Designing a minibinder for an HTH hxlR-type domain-containing protein

The target is an HTH hxlR-type domain-containing protein from Alphaproteobacteria.

Target sequence: MLSALEEAGLYVAKWAEQSAGGSLADCPVRGVLDRISDKWSMLLVMTLADGPRRFNQLRREVPDISQKMLTQTLRDLQRDGLVARRVYDTKPPSVEYRLTPMGESIIVPFGHLIEWASENHKRISSARTVFDAA

Starting binder sequence: SEEILKEYEKVYNKLVEKFGEDSAEAMAFKRLFGRLLEKYEKGIEPERRERLMKMLIEFFQLEIDDADNQ

The two are predicted to dock like this:
Amino acid sequence: MLSALEEAGLYVAKWAEQSAGGSLADCPVRGVLDRISDKWSMLLVMTLADGPRRFNQLRREVPDISQKMLTQTLRDLQRDGLVARRVYDTKPPSVEYRLTPMGESIIVPFGHLIEWASENHKRISSARTVFDAA
Amino acid sequence: SEEILKEYEKVYNKLVEKFGEDSAEAMAFKRLFGRLLEKYEKGIEPERRERLMKMLIEFFQLEIDDADNQ
Repeated sequence: MLSALEEAGLYVAKWAEQSAGGSLADCPVRGVLDRISDKWSMLLVMTLADGPRRFNQLRREVPDISQKMLTQTLRDLQRDGLVARRVYDTKPPSVEYRLTPMGESIIVPFGHLIEWASENHKRISSARTVFDAA
Repeated sequence: SEEILKEYEKVYNKLVEKFGEDSAEAMAFKRLFGRLLEKYEKGIEPERRERLMKMLIEFFQLEIDDADNQ
């Protein structure tokens, strides 16, 4: 019978083999997951899931985010295809941000990952403590 | 619904205790949850609002847990 550690080792080896066909650093999916995992990207995705927003609405709704940080995070989300930007011909021009269909579709899997992380946070911390004491 | 409000209050109070009432964490959580709750009570996509409210609670609980481990 395989122990839990032996089963985990077999699983990790299987995942390593599946990844060997290409560079993880160049994987577009890995890049998107890394980018949208940061705190500000997640907050903006959840804000825009409530509906489209103009830049100044986002500044008011996410207090203490700097204009520079908001601009950079929105650019990153646009580059990854999760957010769309629209410019209206007003004076001055106004800009609206919204989730793309792909941006909408990632909300559910994000929720499952957050739930898992929240449920396991104490177990992970305890495992780290045991490991570090060895 | 009433259980989600109790969960919100627990997390909000912890955010205020750990980061302060005027912190980015506490203010963002309060404002975002408030808007989702308002639309939930109006029946505007209530299942989606409930999912988003639960996600928001869990997200900020992780912020609290990370602060506890620092």

All structures and outcomes here are computed predictions, untested by experiment.

1. Q: How would binding shift if the binder took on D66S? A: It would probably not shift. Binder Asp66, in helix 3, only grazes target His121, and serine makes no lasting contact, so little seems at stake. The starting design remains the baseline.

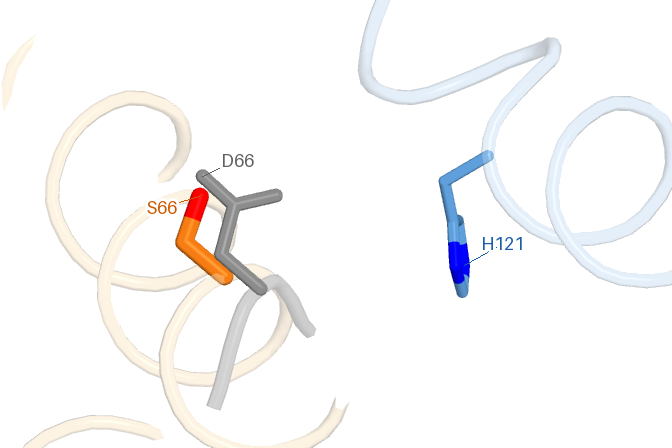
D66S beside target His121, with the old side chain in gray, the new one in orange and target residues in blue. Only one of the repeated predictions is pictured each time, with dashes for its possible hydrogen bonds; the description keeps to bonds found in a majority of the models.

2. Q: What is the effect of L32V on binding? A: Unfavourable: predicted binding suffers. Leu32, in binder helix 2, rests against target Thr47, and the variant has no reliable bound arrangement. The shorter valine may fail to reach the target, or may suit the helix less well.

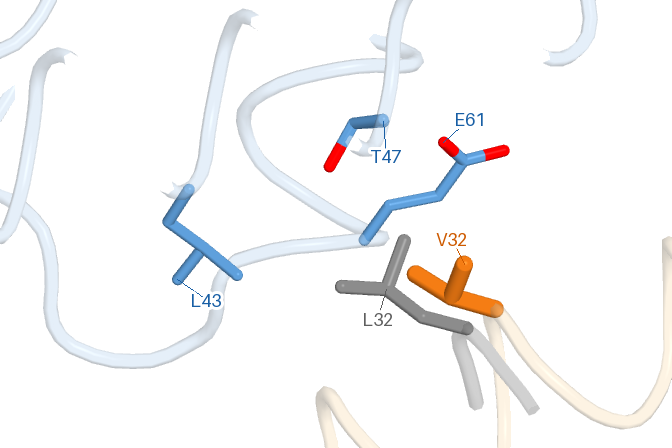
L32V with target Leu43, Thr47 and Glu61.

3. Q: What is the expected affinity change for the R49V variant? A: None to speak of. Binder Arg49, in helix 3, gives up a salt bridge to target Asp50, and valine finds no steady partner. With only minor repacking elsewhere, the bridge appears dispensable. The baseline stays.

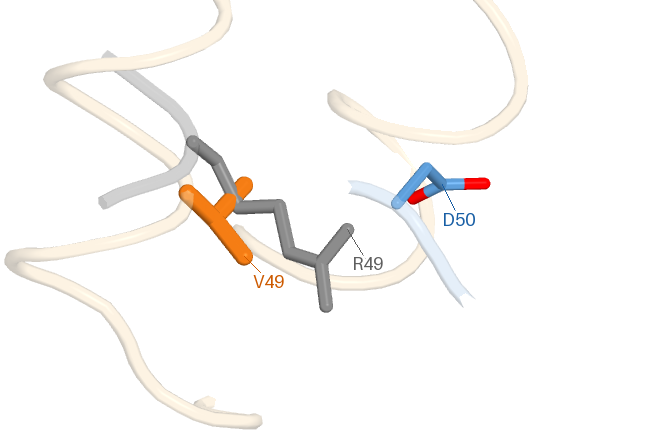
R49V beside target Asp50.

4. Q: How would binding shift with L62E? A: It would likely weaken sharply. Leu62, in binder helix 3, lies against target Ala117 and Ser118, and the variant cannot be placed with confidence. Burying a charge against these small, uncharged residues is probably costly.

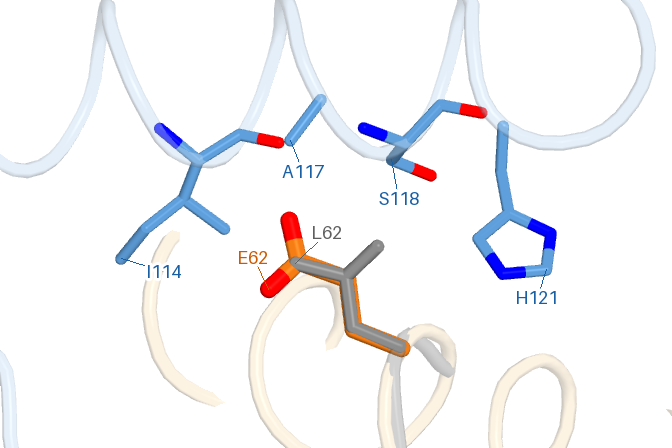
L62E overlaid on the baseline pose, with target Ile114, Ala117, Ser118 and His121.

5. Q: What effect do R35Y and M55W have together? A: Very unfavourable: predicted binding suffers greatly. In the baseline, Arg35 of helix 2 forms a salt bridge with target Glu61, while Met55 of helix 3 nestles against target Ile107, Phe110 and Gly111. The variant docks unconvincingly, perhaps through loss of the charge, crowding by tryptophan, or both.

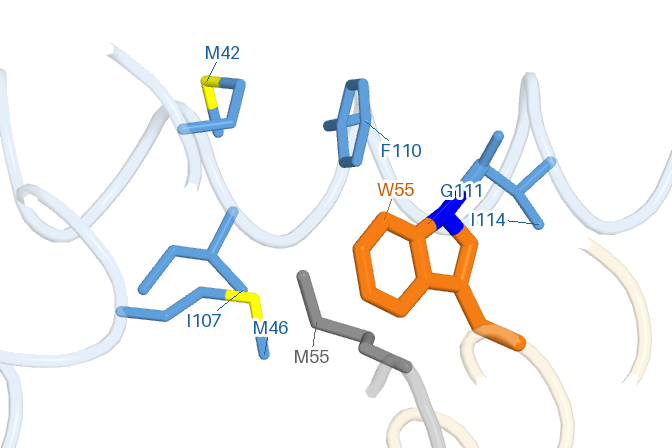
M55W among target Met42, Met46, Ile107, Phe110, Gly111 and Ile114.

6. Q: What affinity change is expected from R31K with K39E? A: A large decrease. In binder helix 2, Arg31 hydrogen-bonds to the backbone of target Arg60, and binder Lys39 holds target Asp50 by a salt bridge and a backbone hydrogen bond. The variant's placement is uncertain. Repulsion between the new glutamate and Asp50 is a plausible cause, though losing Arg31 may contribute.

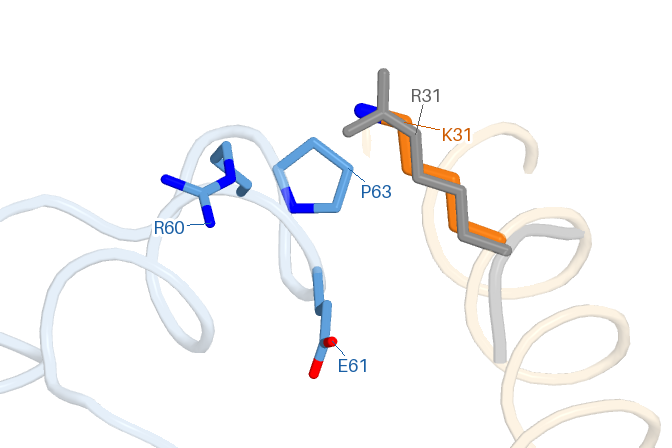
R31K overlaid on the baseline pose, with target Arg60, Glu61 and Pro63.

7. Q: How would binding shift if the binder took on M55F and L62E? A: It would likely weaken greatly. Two hydrophobic contact residues of helix 3 change, and no dependable complex emerges. L62E alone causes a large loss in trial 4, so this says little about phenylalanine at position 55.

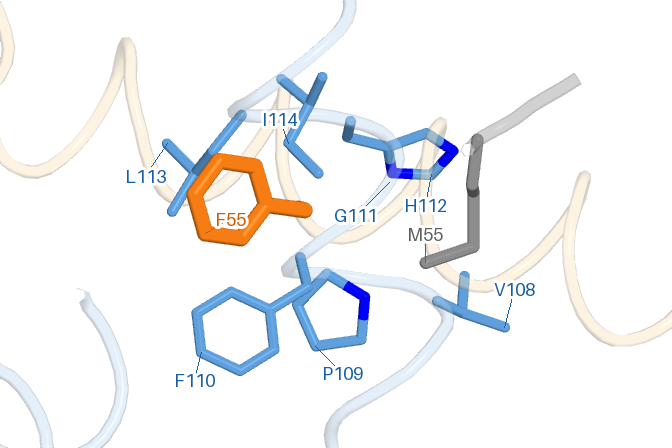
M55F overlaid on the baseline pose, with target residues Val108 to Ile114.

8. Q: What is the effect of A24R? A: Neutral: predicted binding is essentially unaltered. Ala24, in binder helix 2, touches target Asp64, whereas arginine leans on target Pro63 and forms no salt bridge. Binder Glu25 loses its bridge to target Lys39, apparently at little net cost. The substitution is not kept.

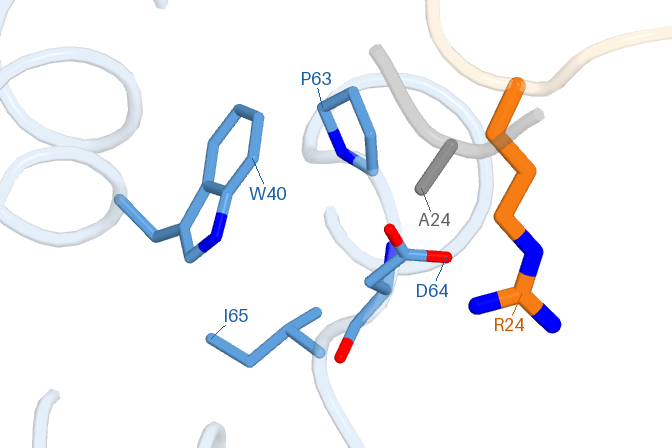
A24R with target Trp40, Pro63, Asp64 and Ile65.

9. Q: What is the expected affinity change for D65Y? A: An increase. Both side chains at this helix 3 position contact target His121, but an aromatic ring plausibly offers the histidine a broader surface. Binder Glu58 also gains contact with target Ile114, and binder Arg49 a hydrogen bond to the backbone of target Asp50. D65Y joins the baseline.

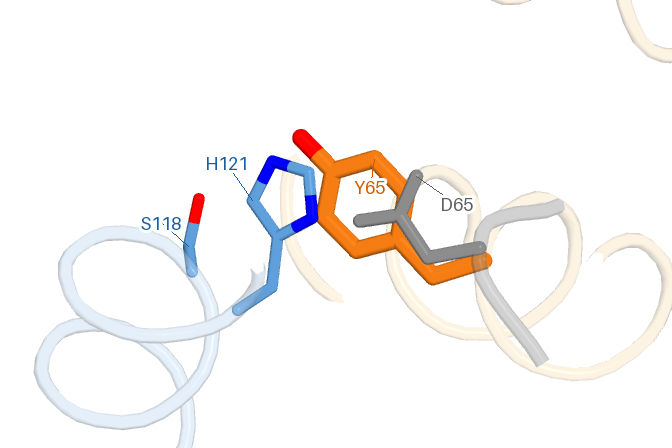
D65Y with target Ser118 and His121.

10. Q: How would binding shift with R35K and Y65E? A: It would likely weaken. Binder Lys35 keeps the salt bridge to target Glu61 but loses arginine's packing against it. Binder Glu65 still touches target His121 and even adds a hydrogen bond. Contact surface may matter more than polar bonds here, though neither substitution is tested alone.

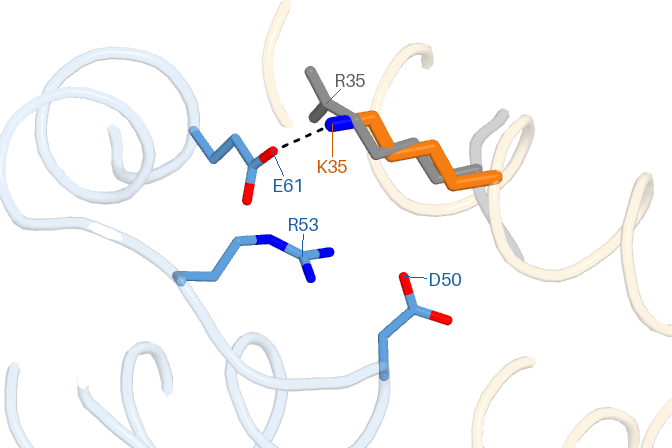
R35K with target Asp50, Arg53 and Glu61.

11. Q: What effect does M55Q have? A: Strongly unfavourable: predicted binding falls steeply. Baseline Met55 sits against target Met46, Ile107 and Gly111, and the variant finds no convincing fit. Glutamine is similar in length but polar, which suggests that this patch needs a nonpolar partner.

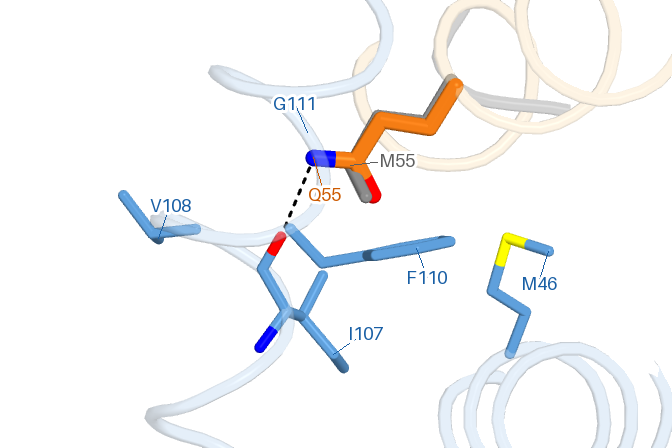
M55Q among target Met46, Ile107, Val108, Phe110 and Gly111.

12. Q: What affinity change is expected from A24L with R49T? A: A decrease. Binder residue 24 trades target Asp64 for Pro63, and binder Thr49 lacks arginine's salt bridge and hydrogen bond to target Asp50. Similar changes are tolerated separately in trials 3 and 8, on an earlier baseline, so the contacts do not fully explain the loss.

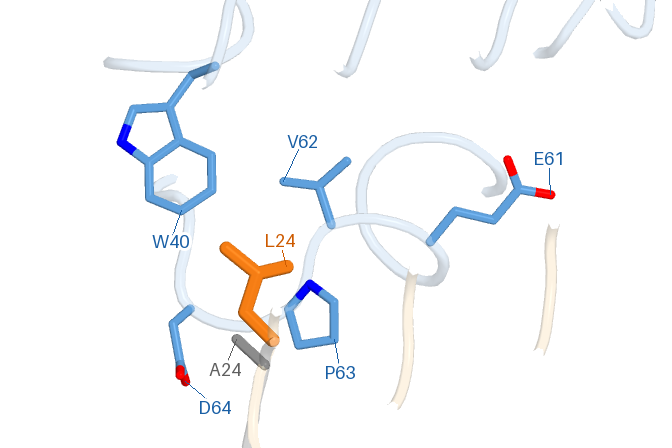
A24L with target Trp40 and Glu61 to Asp64.

13. Q: How would binding shift if the binder took on R35F and F60Y? A: It would likely weaken sharply. R35F removes the salt bridge to target Glu61, while F60Y adds a hydroxyl to a helix 3 ring that meets target Leu43. The variant cannot be positioned reliably. As in trial 5, an aromatic residue replaces binder Arg35, making that change a suspect without isolating it.

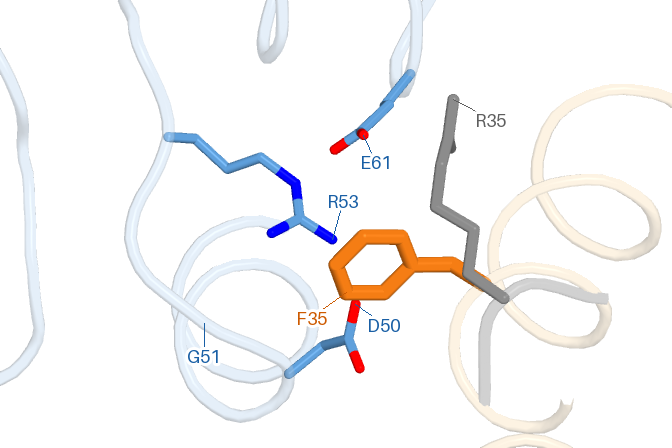
R35F overlaid on the baseline pose, with target Asp50, Gly51, Arg53 and Glu61.

14. Q: What is the effect of R51F with E58N? A: Highly favourable: predicted binding improves greatly. In binder helix 3, Arg51 has no steady partner, whereas Phe51 covers target Ile107, Val108 and Gly111. Binder Asn58 keeps glutamate's contact with target Ile114 and adds Glu115 and Ser118. Burial of nonpolar surface and removal of an acid near Glu115 could both help. Both substitutions enter the baseline.

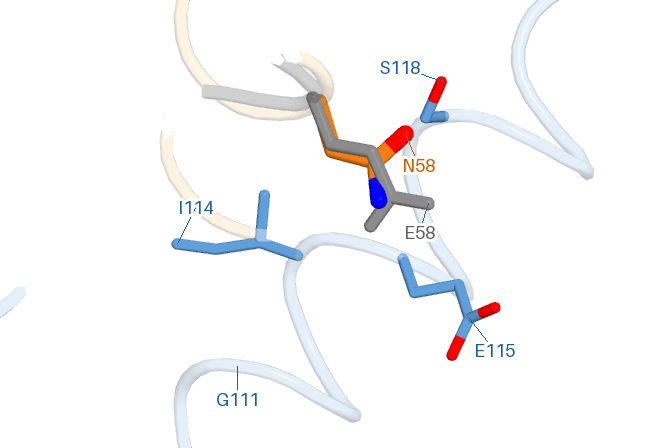
E58N with target Gly111, Ile114, Glu115 and Ser118.

15. Q: What is the expected affinity change for R49Y with F60Y? A: An increase. Binder Tyr49 lies against target Asp50 and hydrogen-bonds to it, replacing the salt bridge. Binder Tyr60 retains target Leu43 and gains a hydrogen bond to target Asp64. Either may supply the gain, and both are kept. Tolerance of Tyr60 here casts further suspicion on R35F in trial 13.

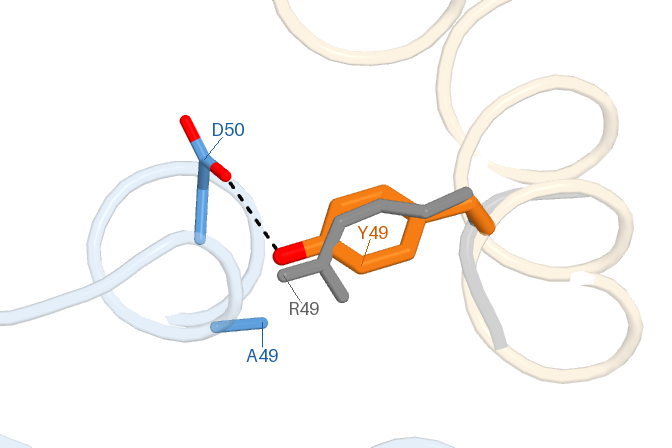
R49Y with target Ala49 and Asp50.

16. Q: How would binding shift with L56Y and L62V? A: It would likely weaken. In binder helix 3, Tyr56 still touches target Met46 and adds hydrogen bonds to the backbone of Met46 and Thr47, while binder Val62 still meets target Ala117 and Ser118. However, binder Arg31 loses its hold on target Arg60 and Glu61. The larger ring may displace helix 2, or valine may fill its site less well.

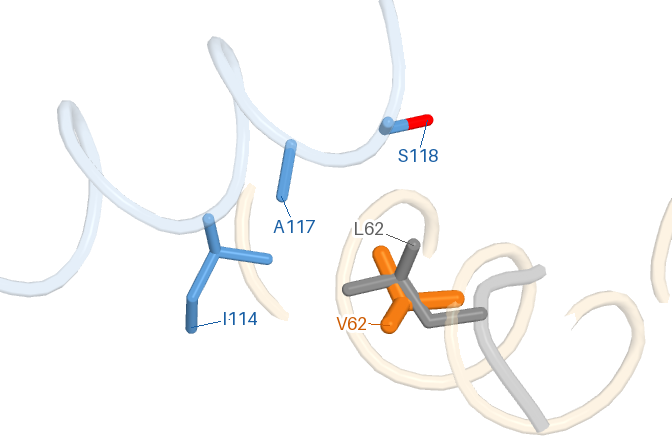
L62V with target Ile114, Ala117 and Ser118.

The best design comes from trial 15. It carries R49Y, R51F, E58N, F60Y and D65Y, has a confidently modelled interface, and is predicted to bind far better than the start.

Final sequence: SEEILKEYEKVYNKLVEKFGEDSAEAMAFKRLFGRLLEKYEKGIEPERYEFLMKMLINFYQLEIYDADNQ

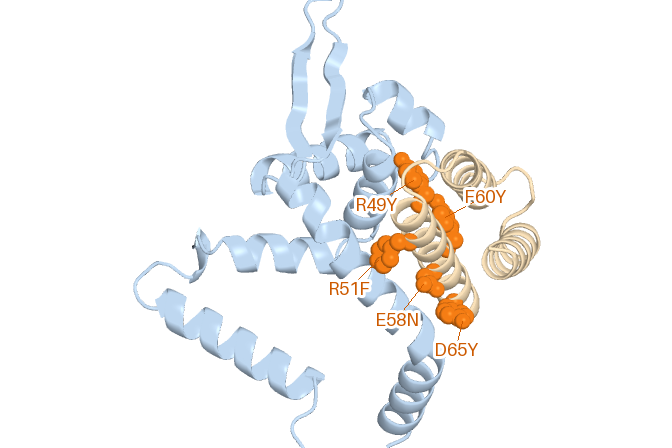
The final complex, with the target in pale blue, the binder in pale orange and the substituted side chains as orange spheres.

The predictions favour a nonpolar face on binder helix 3, where Phe51, Leu52, Met55, Leu56, Phe59 and Leu62 cover the target surface around Leu43 to Ala49 and Ile107 to Ser118. They also favour an aromatic ring at binder position 65, against target His121. Neutral Asn58 and the hydrogen-bonding Tyr49 and Tyr60 appear to suit the binder too, though they, like Phe51, are supported only by paired substitutions.

On binder helix 2, the preferred pattern keeps Leu32 and three basic residues: Arg31 for the backbone of target Arg60, Arg35 for target Glu61, and Lys39 for target Asp50. Binder positions 24 and 66 look more forgiving. The clearest things to avoid are a polar residue at 55, an acid at 62 and valine at 32. Paired trials also caution against aromatics at 35, an acid at 39, and tyrosine at 56 combined with valine at 62.